The starting design is a nanobody modelled against a NUDIX hydrolase from Comamonadaceae. It lies across the target's strands, using framework as well as CDR residues, while CDR3 reaches a helix.

Target sequence: MEPQQEAPDEEPEPIEEYVPGTANGRNYMTRLCHFPDGPWYIDVIHIESLPPLHDSDRTWLTRAEAVQAADKLVADLAH

Starting nanobody: QVQLVESGGGLVQAGGSLRLSCAASGSLFSNNVLGWYRQAPGKQRELVAAIFSLGSTIYGDFVKGRFTISRGNAKNTVYLQMNSLSVEDTAVYYCAALEPIGRYDPIQYWGQGTQVTVSS

Folding the sequences together gives this model.
Amino acid sequence: MEPQQEAPDEEPEPIEEYVPGTANGRNYMTRLCHFPDGPWYIDVIHIESLPPLHDSDRTWLTRAEAVQAADKLVADLAH
Amino acid sequence: QVQLVESGGGLVQAGGSLRLSCAASGSLFSNNVLGWYRQAPGKQRELVAAIFSLGSTIYGDFVKGRFTISRGNAKNTVYLQMNSLSVEDTAVYYCAALEPIGRYDPIQYWGQGTQVTVSS
């Protein structure tokens, strides 16, 4: 028996969740994604009355770090 | 008091329309991002639509302009108008209020869900 896999090769979809927040008076909703046990990444941040932000390739080890990063991205858009 | 109550689900033919309602307590209504999520058997829960307190809206990619979320501020009610329904829209639809409280673990409130079934 090969040790690498016995199951179908279909990869699971990432787990998504939406996390709301407020930074510098801007309400936002972040679409966070992760695979089970995998790193977290920001797919998109929807910001009230602004175009959404897309984060390119950054990942975080924990949900809390990703949430904090989203909050900082919105906060840095104050201008 | 229980703070979110959904209504308006049911059976509808493909191509048809339904309007869901979610009655929220005043504090949940005014302070939170309100929205609708759905979960079909064997799938993860996904965002259908959300509405910010000032009226900006978010829609899931699969919505493609078919659904409209709105707020009835006088009645502390959030609505989801669903048009052009297809069998892929069959799911339990949940109303949710998510508190963006400046911490990174927002408090979440969920209704009990209402079944929407689209028959072909």

Numbering is sequential along each chain, not by an antibody scheme, and residues belong to the nanobody unless marked as the target's. All structures and binding changes here come from computer prediction, not experiment.

In CDR2, F52 rests on target N27, Y28 and E48, L54 and S56 also meet target E48, and I58 covers target M29 and H46. In CDR3, L98, P100 and P106 gather around target P20, while Y104 leans on the helix. Framework L47 lies against target Y18.

Trial 1 makes S56->G/Y59->F. S56 touches target E48 and hydrogen-bonds to it through the backbone, while Y59 has no steady partner. The result is expected to be a much stronger binder and becomes the reference, the design that later changes are built on and compared with. Both new residues only graze the target, but the pose shifts, adding hydrogen bonds from Q44 to target R31 and from the L47 backbone to target Y18. Glycine may let the nanobody settle differently, though neither change is tested alone.

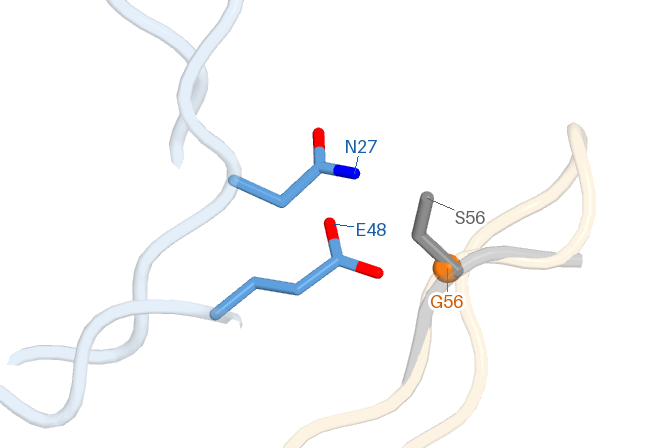
S56->G near target N27 and E48, with the old binder laid onto the new pose (old side chain gray, new orange, target residues blue). Dashes in these pictures mark polar contacts in a single prediction; the text follows the consensus of the predictions, so the two can differ.

Trial 2 makes L54->T, where the leucine now lacks a steady contact. This variant is expected to be a stronger binder and is the new reference. T54 just brushes target N27, and F52 leaves target Y28. The contacts do not explain the gain.

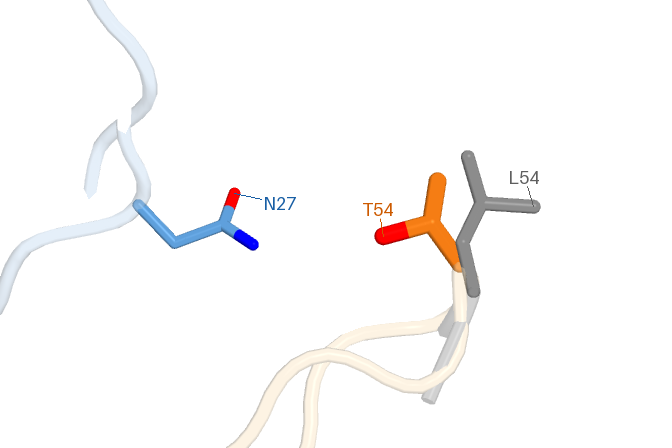
L54->T beside target N27.

Trial 3 makes T57->N/L98->R. The T57 backbone hydrogen-bonds to target E48, and L98 nestles against target Y18, P20 and M29. A much weaker binder is expected, so the reference stands. N57 keeps the backbone bond, while R98 retains target P20 and trades its other packing for a bond to the target Y18 backbone. A charge may suit this hydrophobic patch poorly, but N57 could also be responsible.

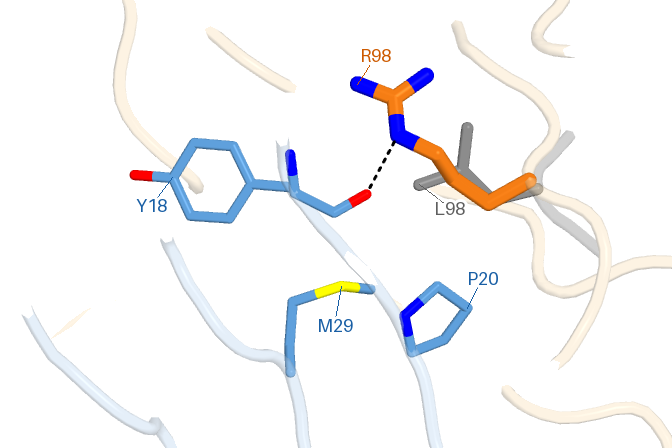
L98->R with target Y18, P20 and M29.

Trial 4 makes L98->H/P100->I, replacing the same leucine and a proline that now only skims target P20. The pair is expected to give a stronger binder, and both changes enter the reference. H98 hydrogen-bonds to the target Y18 backbone, both new residues press on target P20, and Y104 settles onto the helix. Since R98 makes the same contacts as H98, that bond alone seems insufficient; histidine's compact, largely neutral ring or the added packing may matter.

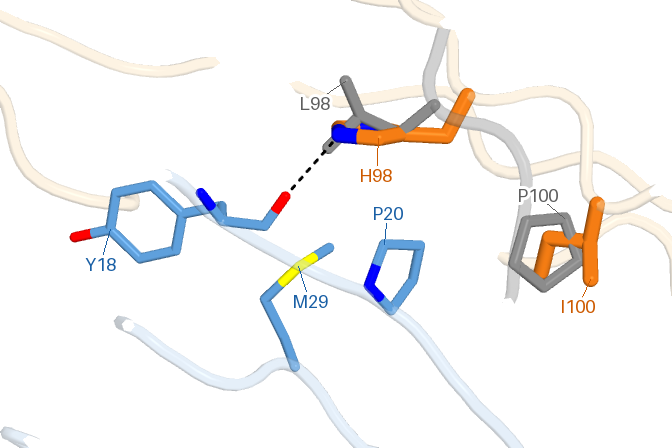
L98->H/P100->I with target Y18, P20 and M29.

Trial 5 makes G56->N/D105->W. G56 lightly touches target N27 and E48, and D105 forms a salt bridge with target R63. This design is expected to be a weaker binder and is set aside. N56 hydrogen-bonds to target E48, but T57 loses its backbone bond there, and W105 finds no steady partner. Disturbing CDR2 or leaving a large ring unpaired could account for the decline.

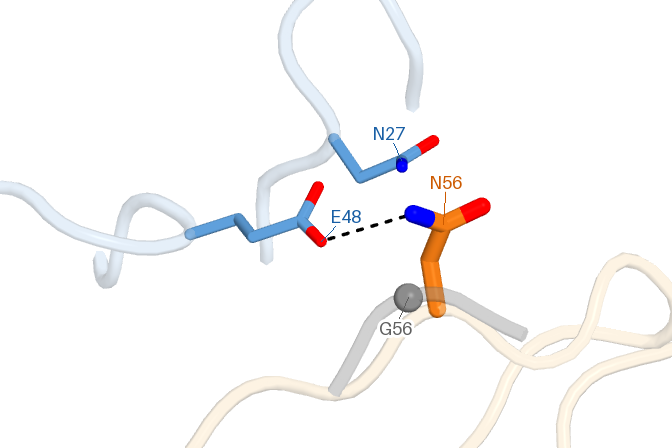
G56->N near target N27 and E48.

Trial 6 makes F52->Y/I58->R. F52 now sits on target P20 and N27, and I58 on target N27, Y28, H46 and E48. The prediction is a much weaker binder, and neither change is kept. The pose is too uncertain to read contacts from. Plausibly, this packed region cannot accommodate the added hydroxyl, the long charged side chain, or both.

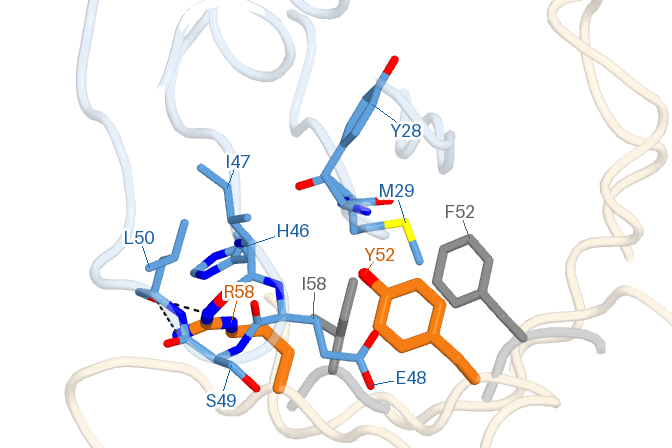
F52->Y/I58->R with target Y28, M29, H46 and E48.

Trial 7 makes G56->E alone, at the glycine bordering target N27 and E48. It is expected to be a much weaker binder, leaving the reference in place. The nanobody adopts a different pose, with E56 hydrogen-bonded to the target S49 backbone. Crowding, perhaps compounded by repulsion from target E48, is a likely cause.

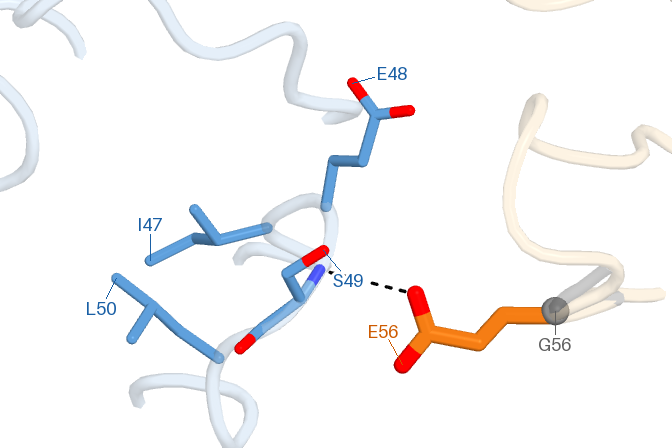
G56->E near target E48 and S49, with the old binder laid onto the new pose.

Trial 8 makes I100->T/P106->I. Both old residues contact target P20, and P106 also meets target V19. A weaker binder is expected, and the pair is dropped. I106 preserves the packing and adds a backbone bond to target R63, but T100 disengages and D105 loses its salt bridge. Reduced hydrophobic cover or the loss of proline's rigidity may be the cost.

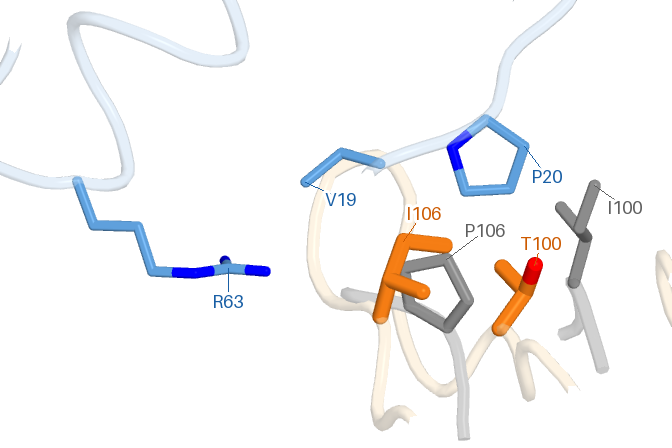
I100->T/P106->I with target V19, P20 and R63.

Trial 9 makes R103->G, at a CDR3 residue with no lasting target contact. Predicted binding is about the same, so the reference keeps arginine. Glycine makes no steady contact either, suggesting that this side chain contributes little.

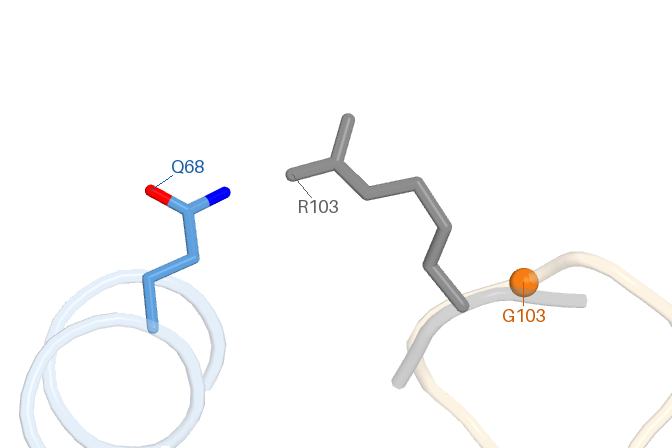
R103->G with target Q68.

Trial 10 makes Y104->Q, replacing the ring that lies on target V67, Q68 and D71. The variant is expected to bind about equally well and is not adopted. Q104 retains target V67 and bonds through its backbone to target R63, which may offset the lost packing.

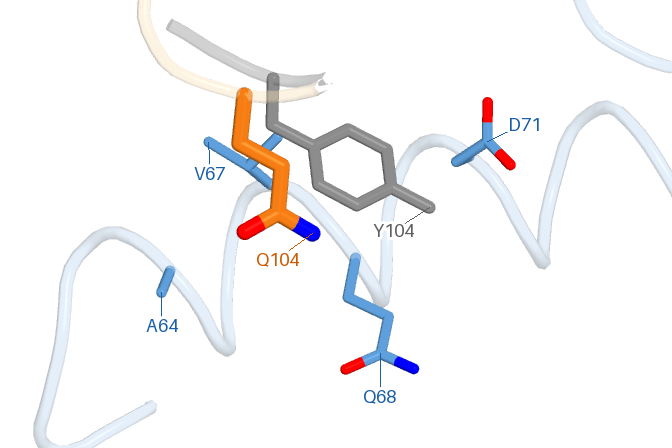
Y104->Q against target V67, Q68 and D71.

Trial 11 makes F52->S/T57->K. F52 covers target P20 and N27, and T57 supplies the backbone bond to target E48. Together they are expected to yield a much weaker binder, and both are discarded. The new residues scarcely reach the target, and the hydrogen bonds from positions 57 and 98 disappear. Removing the ring probably leaves a gap, though lysine may share the blame.

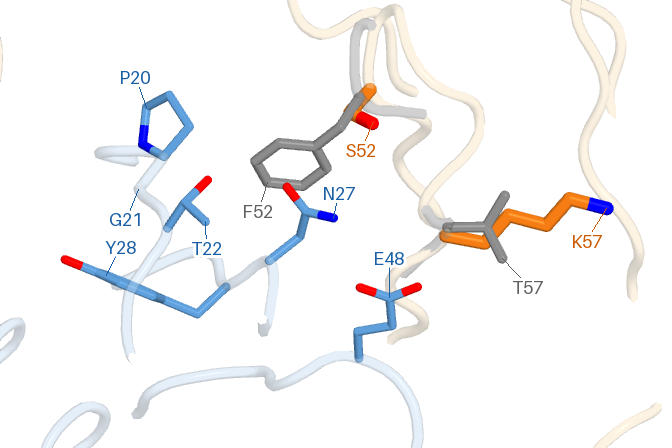
F52->S/T57->K with target P20, N27 and E48.

Trial 12 makes I58->L, where isoleucine contacts target N27, Y28, H46 and E48. Little change in binding is expected, and the reference holds. Leucine keeps target Y28 and E48 and exchanges the others for target M29 and I47. The site apparently accepts either aliphatic shape.

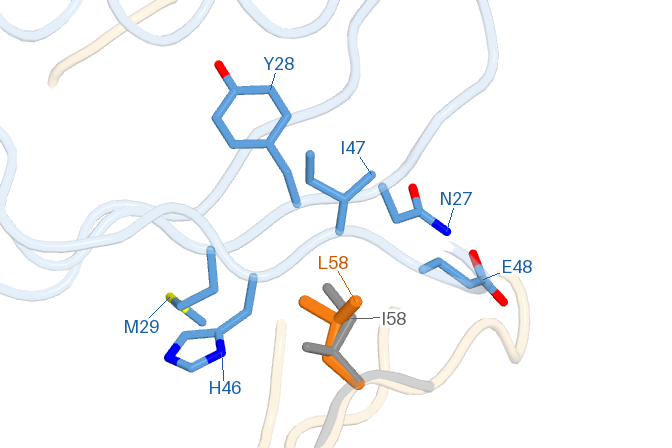
I58->L among target N27, Y28, M29, H46, I47 and E48.

Trial 13 makes D105->Y/Q108->V. D105 pairs with target R63, while Q108 grazes target Y18. This is expected to be a comparable binder and is not carried forward. Y105 lies on target V19 and P20, V108 has no steady contact, and Y104 and P106 lose some packing. The salt bridge seems replaceable, perhaps because the new ring compensates.

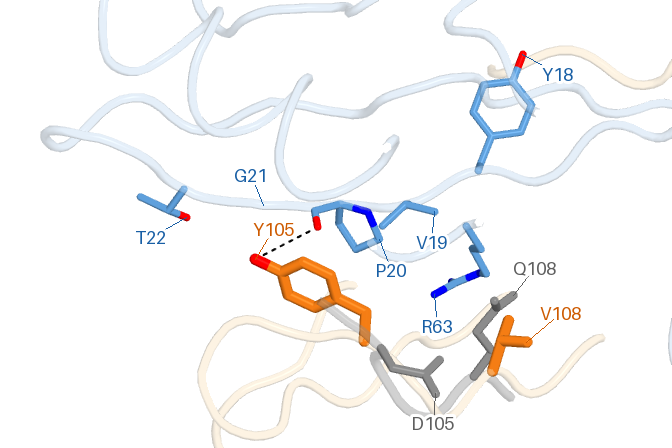
D105->Y/Q108->V with target Y18, V19, P20 and R63.

Trial 14 makes F52->E/P106->E, at two residues that flank target P20. The outcome is expected to be a much weaker binder, so the reference remains. E52 holds only target N27, E106 makes just glancing contact, and H98 loses its hydrogen bond. Carboxylates are costly to strip of water, and this nonpolar patch probably offers little in return.

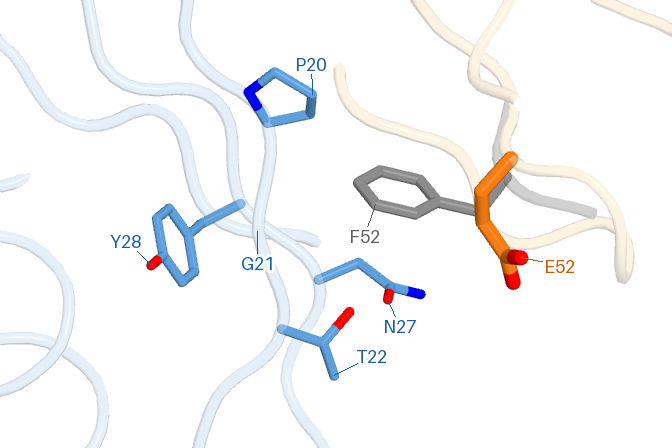
F52->E with target P20, N27 and Y28.

Trial 15 makes G56->H/P106->Y. G56 borders target N27 and E48, and P106 rests on target V19 and P20. A weaker binder is predicted, and neither change stays. H56 hydrogen-bonds to target E48 and Y106 to target E17, but the T57 backbone bond and D105 salt bridge vanish. As with asparagine, a side chain at 56 may displace its neighbour's bond, although Y106 could contribute.

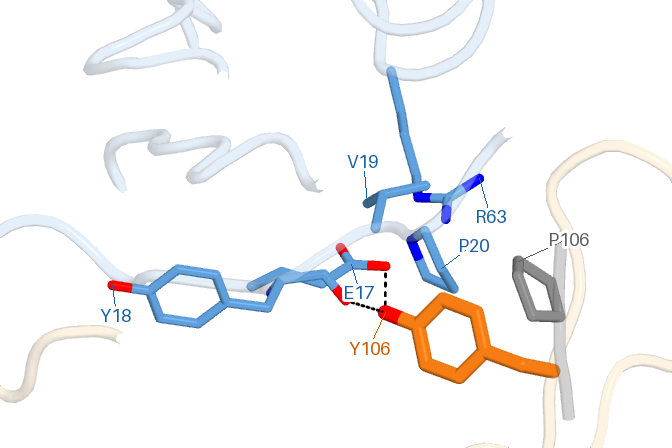
P106->Y with target E17, V19, P20 and R63.

Trial 16 makes F52->M/I58->L, replacing the ring on target P20 and N27 and the isoleucine beside target Y28 and H46. It is expected to be a weaker binder and is not kept. M52 reaches target N27 but misses target P20, while L58 packs as before. Because I58->L alone is about neutral, losing phenylalanine is the likely cause.

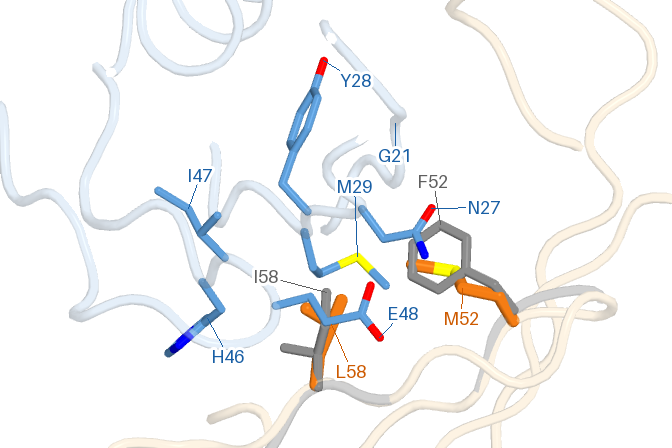
F52->M/I58->L with target N27, Y28, M29, H46 and E48.

The best design is the reference from trial 4, carrying L54->T/S56->G/Y59->F/L98->H/P100->I. It is expected to be a much stronger binder than the start, and its interface is predicted with confidence.

Final nanobody: QVQLVESGGGLVQAGGSLRLSCAASGSLFSNNVLGWYRQAPGKQRELVAAIFSTGGTIFGDFVKGRFTISRGNAKNTVYLQMNSLSVEDTAVYYCAAHEIIGRYDPIQYWGQGTQVTVSS

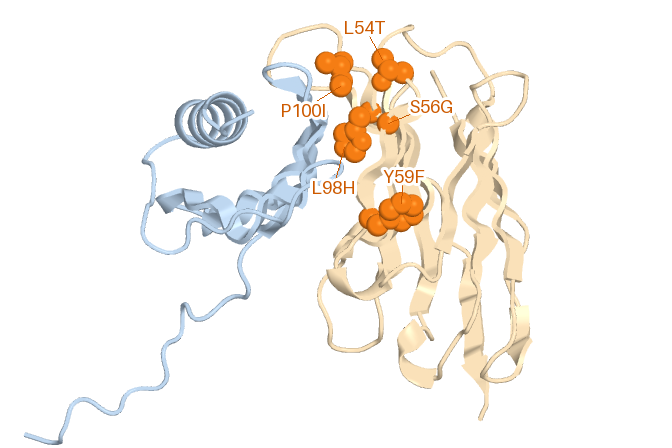
The whole final complex, with the target pale blue, the binder pale orange and side chains that differ from the start as orange spheres.

The predictions favor a binder that surrounds target P20 with hydrophobic side chains, here V33, F52, I100 and P106, alongside H98 bonded to the target Y18 backbone. In CDR2 they favor phenylalanine at 52, glycine at 56, a backbone bond from T57 to target E48, and isoleucine or leucine at 58. The framework adds packing on target Y18 through Y37 and L47, and polar contacts through Q44 and R45, though no trial varies these. Positions 103, 104, 105 and 108 allow some latitude. Bearing in mind that many changes come in pairs, the predictions argue against bulk at 56, charged replacements at 52, 56, 57, 58, 98 or 106, and new hydrogen bonds that cost the backbone bond to target E48.